# Fitting an antibody to a helical face of a DUF4142 protein

The surface our binder covered was a stretch of helices on a DUF4142 domain-containing protein from Bradyrhizobium, with hydrophobic side chains set among charged ones. The binder was an antibody Fv.

Our target: MDRAMHVQHLEEAERHIAQGEGHIVEQEDRIANLARDGHDTTEARKLLDNFYATQMLHIQHRDRIREELEQ

Our starting design: VH: EVQLVQSGAEVKKPGASVKVSCKASGYDVTRSDLHWVRQAPGQGLEWIGGINPKDGETYYRRKFQGRVTMTADTSTSTVYMELSSLRSEDTAVYYCARVWHFLTTGIKVFVYWGQGTLVTVSS VL: DVQVTQSPSSLSASVGDRVTITCRSSQSLINDYGHNALSWYLHKPGKAPQLLIYDASTRVSGVPDRFSGSGSGTDFTLTISSLQPEDFATYYCLQDLDNVFTFGQGTKVEIK

Backbone model:
């Protein structure tokens, strides 16, 4: 894979991380709103944990691409 | 870009203090804890402590209690670690890292790491 | 303080070997949620540590299947079923009980 393609993949990985941060923020705000209104937060907290797990995948993928570019 | 950027390398004499900064970008620094981990030459990873940037609550490893102070400036999205009464054995690379808490399992993990800051303590 | 002791401190192995690293805690790492507050990290010089396994046995998505974690309570094992050249690194267990963390001493895996 040439350098130009690795740079494109890095840019895509950064976009996925930014989207994941946005999903996490939205879900955190949803949990806070549910809690303020006295609603159950159990399922919302499970979804947030899934967003964390997905975001870890995106970060590790981005870091792998960065390492390849530095070689 | 979501990242943690640390201040540059420092050279200090024994007895001095050092203050290392860690700037968060691409996310709201108040939404997760930032922790500090160091590695001395030829040694393993060593956790120092952490801070909740939202309320300033800190947790220090007992070994560092009394010598370490962690603070946060949310207006600049920056946390700081200050280590005082430096000794030669404090020579290390110091990392900041973002910690996530899994809310259904209580598990905590380090997911984002700064680039590291070399602190050298020498006469 | 919770202490974690990792064994061995170093080892040499050939590509294709099965490698086993153990981590023993001074107290149970089962947290208030009933989960094991123990994770495994891979660390190469000049790079950030990489999370491999959390909750004792849950592999991070994208981590190769040759990495597996097992154990509960006080005794934990990281196994690499068929060592590859890229697995040459130092491995750490990390306890996350309560609001503190403790790294094991590390296990340096060297390829023959």
């Amino acid at each position: 894979m040439d350098r130009a393609m690795h740079v494109q993949h890095l840019e895509e990985a950064e976009r996925h991380i930014a989207q994941g941060e946005g999903h996490i923020v939205e879900q955190e705000d949803r949990i806070a709103n549910l809690a303020r209104d006295g609603h159950d937060t159990t399922e919302a907290r499970k979804l947030l944990d899934n967003f964390y797990a997905t975001q870890m995948l995106h970060i590790q993928h981005r870091d792998r691409i960065r390492e390849e570019l530095e070689q | 870009e979501v990242q943690l950027v640390q201040s540059g390398a420092e050279v200090k004499k024994p007895g001095a203090s050092v203050k290392v900064s860690c700037k968060a970008s691409g996310y709201d620094v108040t939404r997760s804890d930032l922790h500090w981990v160091r590695q001395a030459p030829g040694q393993g990873l060593e956790w120092i402590g952490g801070i909740n940037p939202k309320d300033g609550e800190t947790y220090y490893r007992r070994k560092f209690q009394g010598r370490v102070t962690m603070t946060a400036d949310t207006s600049t999205s920056t946390v700081y670690m200050e280590l005082s009464s430096l000794r030669s054995e404090d020579t290390a690379v110091y990392y900041c890292a973002r910690v996530w808490h899994f809310l259904t399992t209580g598990i905590k993990v380090f997911v984002y790491w700064g680039q590291g800051t070399l602190v050298t303590v020498s006469s | 303080d919770v202490q974690v002791t990792q064994s061995p401190s170093s080892l040499s192995a050939s590509v294709g070997d099965r490698v086993t690293i153990t981590c023993r805690s001074s107290q149970s790492l089962i947290n208030d949620y009933g989960h094991n507050a123990l994770s495994w990290y891979l660390h190469k010089p000049g790079k950030a540590p990489q999370l491999l396994i959390y909750d004792a046995s849950t592999r991070v998505s994208g981590v190769p299947d040759r990495f597996s974690g097992s154990g509960s309570g006080t005794d934990f094992t990281l196994t690499i079923s068929s060592l590859q050249p890229e697995d040459f690194a130092t491995y750490y267990c990390l306890q996350d009980l309560d609001n503190v963390f403790t790294f094991g001493q590390g296990t340096k895996v060297e390829i023959k």

Every structure and binding verdict here was computed rather than measured. Binder residues carry H: or L: for the heavy or light chain, target residues have no prefix, and numbering is sequential along each chain. Each step was compared with the parent sequence, the best design up to that point.

## 1. H:R31Y

We began in CDR-H1, where H:Arg31 rested on Val25 and formed salt bridges with Glu28 and Asp29. The predicted verdict on tyrosine was an impaired binder. No reliable pose emerged, but losing the positive charge beside those acids was a plausible cause.

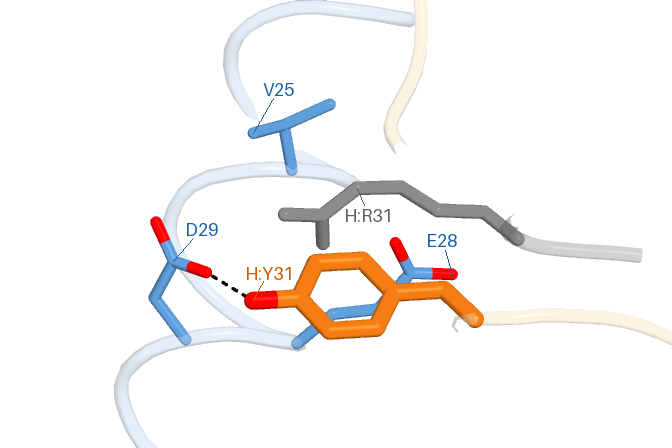
H:R31Y is shown with Val25, Glu28 and Asp29, the old side chain gray, the new one orange and target residues blue. Here and below, any dashes link polar atoms that lie close in one sampled model; the text follows the consensus of the predictions, so the two can differ.

## 2. H:T105I

In CDR-H3, H:Thr105 only grazed Asp49. Against the parent sequence, the computed outcome for isoleucine was a loss. It grazed Asp49 too, so the contacts left this result unexplained.

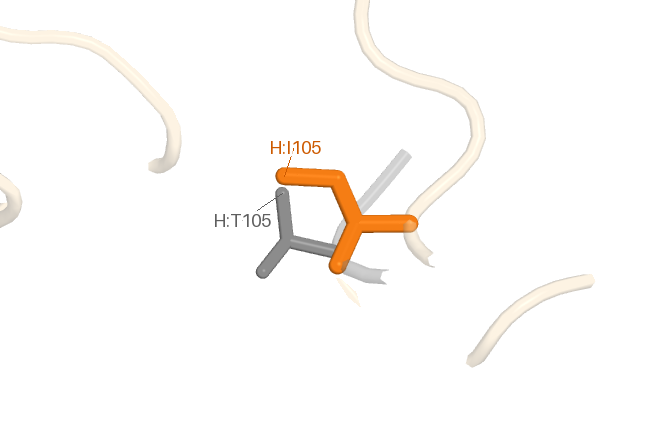
H:T105I is shown with no target residue near enough to draw.

## 3. L:V60S

Over in CDR-L2, L:Val60 lightly touched Gln60. The serine variant lost predicted affinity. Serine brushed Met56 instead, and hydrophobic bulk may have been missed, though such faint contacts were thin evidence.

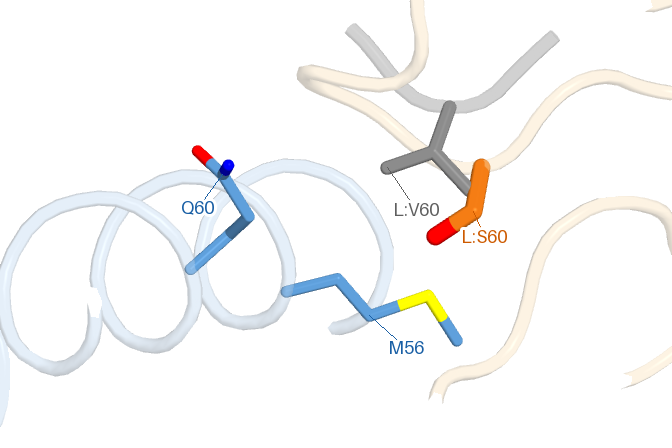
L:V60S is shown with Met56 and Gln60.

## 4. H:Y112E

At the end of CDR-H3, H:Tyr112 hydrogen-bonded to Glu21 and Gln55 and leaned on Ile59. With glutamate there, engagement was expected to be preserved. A new salt bridge with Arg62 perhaps offset the lost contacts. The parent sequence kept its tyrosine.

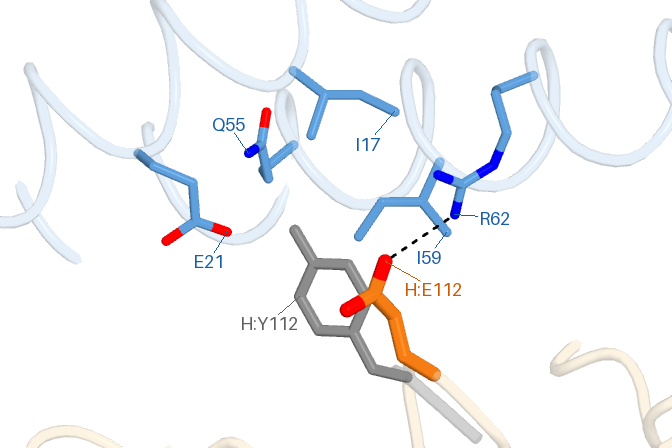
H:Y112E is shown with Glu21, Gln55, Ile59 and Arg62.

## 5. H:F102I

The ring of H:Phe102, in CDR-H3, lay across Asp49, Tyr52 and Met56. Once isoleucine was introduced, the modelled interaction weakened.

Isoleucine reached only Tyr52, and its neighbours suffered too. H:Leu103 lost its contact with Arg45 and its backbone hydrogen bond to Asp49, while H:Thr104 left Lys46. The ring probably helped seat this whole stretch of loop.

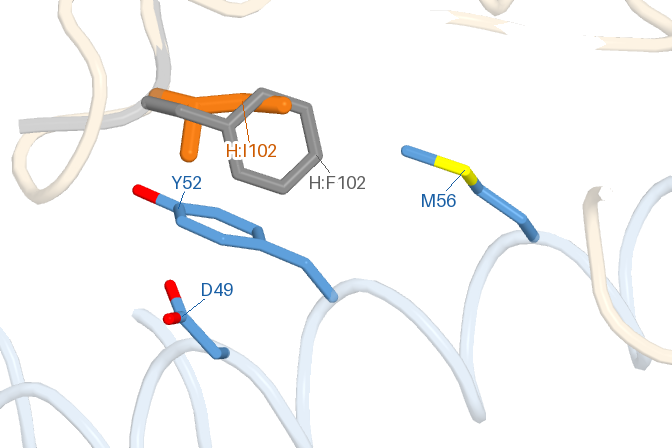
H:F102I is shown with Asp49, Tyr52 and Met56, the old binder overlaid on the new pose.

## 6. H:Y112K

Next, lysine replaced H:Tyr112, the partner of Glu21, Gln55 and Ile59. The computed verdict was a poorer binder. Lysine formed a salt bridge with Asp63, and L:Gln50 gained a hydrogen bond to Gln60. But the new positive charge sat near Arg62 and Arg66, and repulsion likely added to the cost of losing tyrosine's contacts.

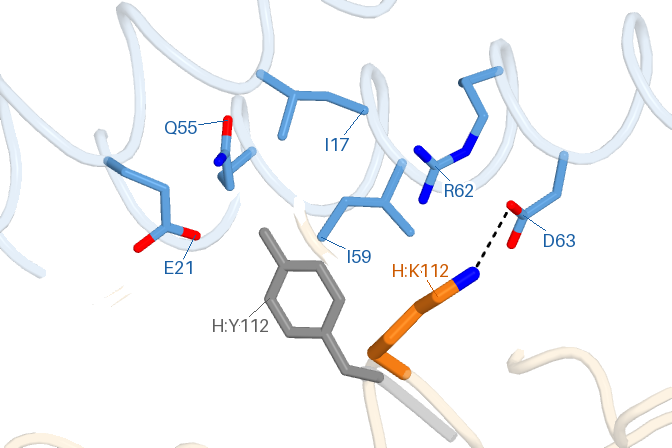
H:Y112K is shown with Glu21, Gln55, Ile59, Arg62 and Asp63.

## 7. H:R31T

Threonine took the place of H:Arg31, which touched Val25 and paired with Glu28 and Asp29. Relative to the parent sequence, the predicted result was a loss. Threonine scarcely reached Val25 and Glu28. With both a large and a small neutral residue falling short, arginine's charge and reach seemed to matter.

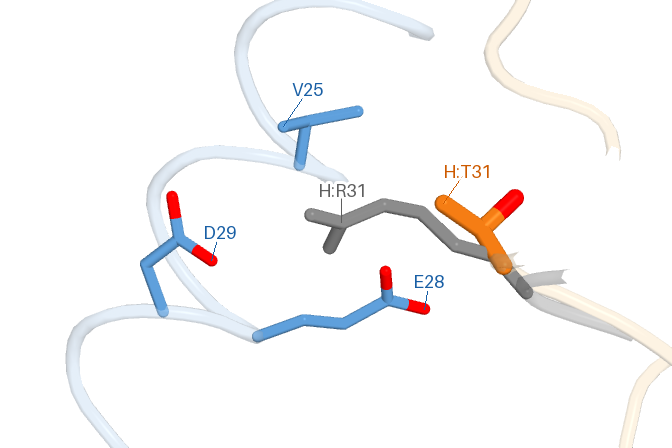
H:R31T is shown with Val25, Glu28 and Asp29.

## 8. H:Y112R

This mutation put arginine where H:Tyr112 met Glu21, Gln55 and Ile59. The variant lost modelled affinity. Like lysine, arginine paired with Asp63 while lying close to Arg62 and Arg66. Since glutamate had been tolerated, the sign of the charge looked like the problem.

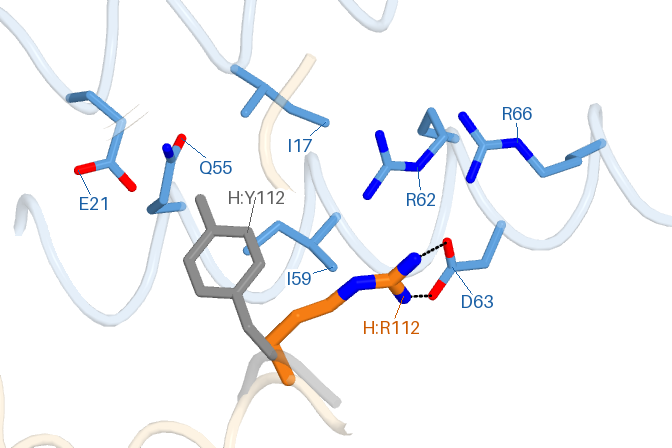
H:Y112R is shown with Glu21, Gln55, Ile59, Arg62, Asp63 and Arg66.

## 9. L:S61I

In CDR-L2, the small L:Ser61 sat against Leu57. With isoleucine in its place, engagement was predicted to be enhanced. The larger side chain kept Leu57 and also reached Ala53, probably burying more of this nonpolar patch. L:S61I entered the parent sequence.

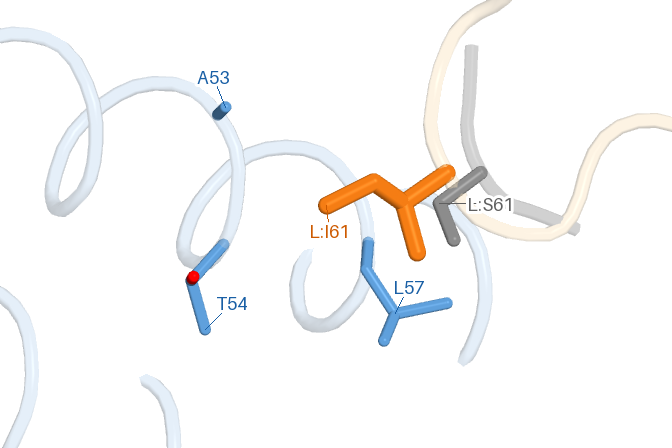
L:S61I is shown with Ala53, Thr54 and Leu57.

## 10. H:R98F

At the base of CDR-H3, H:Arg98 formed a salt bridge with Glu21. Once phenylalanine went in, the computed interaction weakened sharply. The variant could not be placed with confidence, so we could only infer that Glu21 needed its charged partner, or that the ring disturbed the loop.

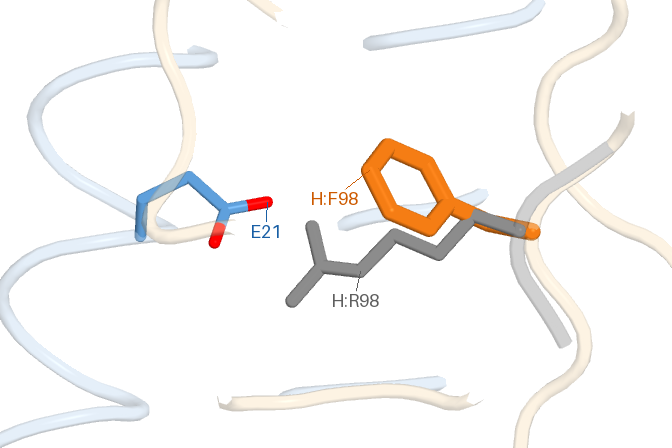
H:R98F is shown with Glu21, the variant overlaid on the earlier design's pose.

## 11. H:F102D

Aspartate replaced the H:Phe102 ring that covered Asp49, Tyr52 and Met56. The predicted verdict was a severely impaired binder. There was no trustworthy pose to inspect. Removing the ring while bringing a negative charge toward Asp49 may have cost both packing and electrostatic fit.

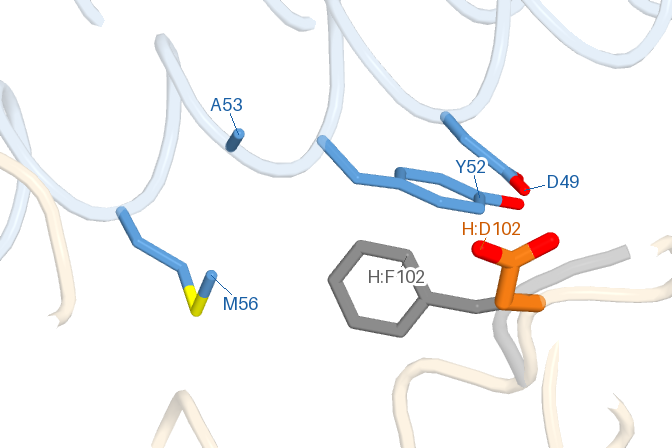
H:F102D is shown with Asp49, Tyr52, Ala53 and Met56, the variant overlaid on the earlier design's pose.

## 12. H:G26V

In CDR-H1, H:Gly26 made only glancing contact with Glu21. Compared with the parent sequence, the modelled outcome for valine was a wash.

Valine found no lasting contact. Nearby, H:Glu1 traded its packing on Glu14 and its salt bridge with Arg66 for a backbone hydrogen bond to Glu14, and H:Val2 left Ile17. This edge apparently tolerated rearrangement. The mutation was not kept.

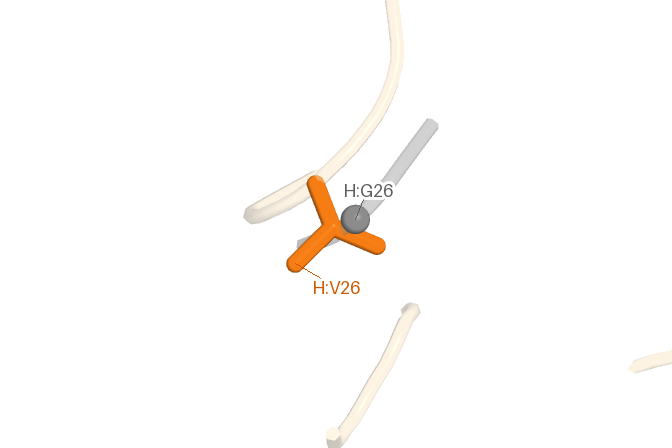
H:G26V is shown with no target residue within drawing distance.

## 13. H:Y112I

In the current parent sequence, H:Tyr112 touched Ile17 and Ile59 and hydrogen-bonded to Glu21 and Gln55. The isoleucine variant gained predicted affinity.

Isoleucine kept only Ile59, while H:Gln3 gained a hydrogen bond to Arg66. The contacts did not fully explain the gain, but a compact, uncharged side chain may have suited Ile59 without repelling the nearby arginines. H:Y112I was carried forward.

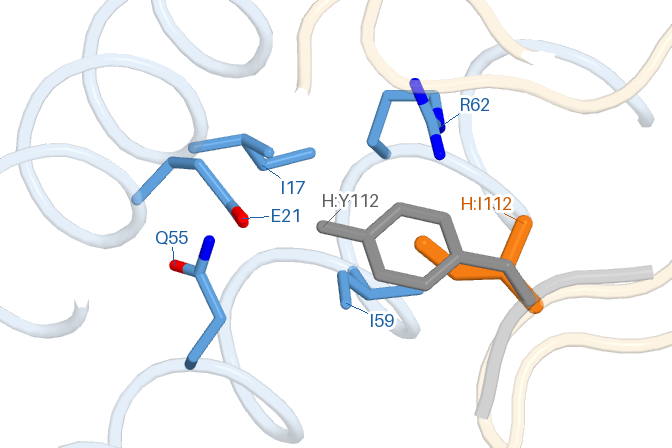
H:Y112I is shown with Ile17, Glu21, Gln55, Ile59 and Arg62.

## 14. H:F102K

Here lysine replaced H:Phe102 over Asp49, Tyr52 and Met56. With this mutation, engagement was expected to be greatly impaired.

Lysine touched only Asp49, without forming a salt bridge. H:Trp100 also lost Ile59, and L:Gln50 lost its hydrogen bond to Gln60. Either charge had now fared far worse, and isoleucine plainly worse, suggesting that the site favored a broad aromatic surface.

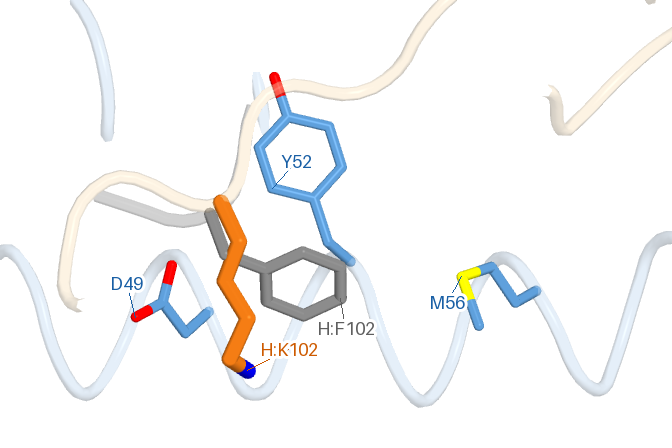
H:F102K is shown with Asp49, Tyr52 and Met56.

## 15. H:W100F

In CDR-H3, H:Trp100 spanned Ile24, Tyr52, Gln55, Met56 and Ile59. Once phenylalanine was introduced, the predicted interaction strengthened.

The smaller ring kept Tyr52, Gln55 and Met56. Elsewhere, L:Leu51 settled against Met56, and H:Gln3 lost its bond to Arg66. Less bulk may have allowed a closer fit around Met56. This mutation was kept.

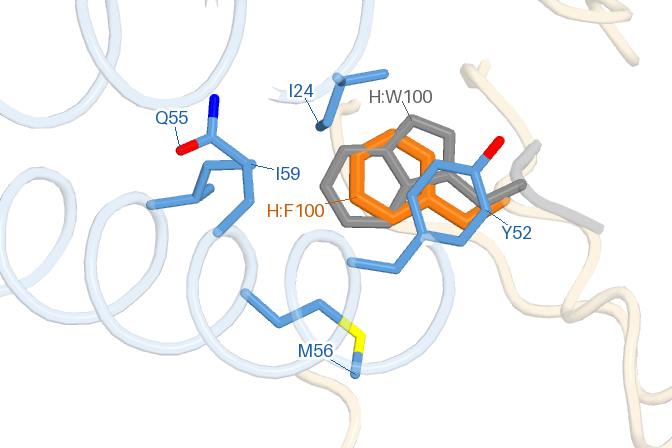
H:W100F is shown with Ile24, Tyr52, Gln55, Met56 and Ile59.

## What this target wanted from a binder

The best design overall was L:S61I + H:Y112I + H:W100F. It was predicted to bind far better than the start, with a confidently modelled interface.

Its sequence: VH: EVQLVQSGAEVKKPGASVKVSCKASGYDVTRSDLHWVRQAPGQGLEWIGGINPKDGETYYRRKFQGRVTMTADTSTSTVYMELSSLRSEDTAVYYCARVFHFLTTGIKVFVIWGQGTLVTVSS VL: DVQVTQSPSSLSASVGDRVTITCRSSQSLINDYGHNALSWYLHKPGKAPQLLIYDASTRVIGVPDRFSGSGSGTDFTLTISSLQPEDFATYYCLQDLDNVFTFGQGTKVEIK

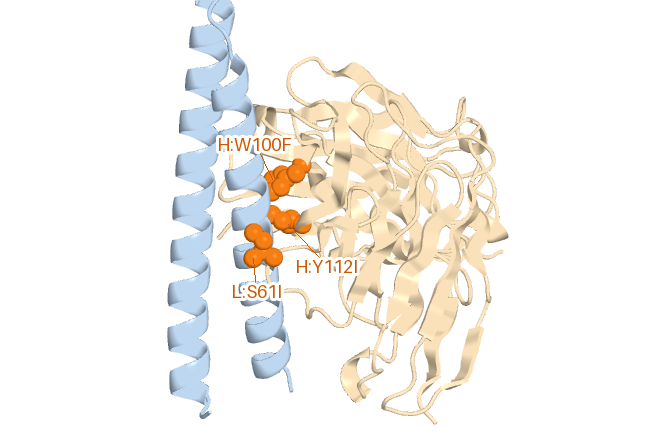
The whole final complex is shown with the target pale blue, the binder pale orange and the mutated side chains as orange spheres.

The predictions favored an aromatic core over Tyr52 and Met56, supplied by H:Phe100 and H:Phe102. Beside it, H:Leu103 and H:Thr104 hydrogen-bonded to Asp49, although neither was varied. They also favored aliphatic side chains at the flanks, with L:Ile61 on Ala53 and Leu57 and H:Ile112 on Ile59. Positive charge suited the acidic patch, where H:Arg31 met Glu28 and Asp29 and H:Arg98 met Glu21.

The predictions disfavored neutral replacements for those arginines, a charged or smaller aliphatic residue in place of H:Phe102, and positive charge at H:112, near Arg62 and Arg66. They also disfavored H:T105I and L:V60S, so even residues with only faint target contacts were not always free to change.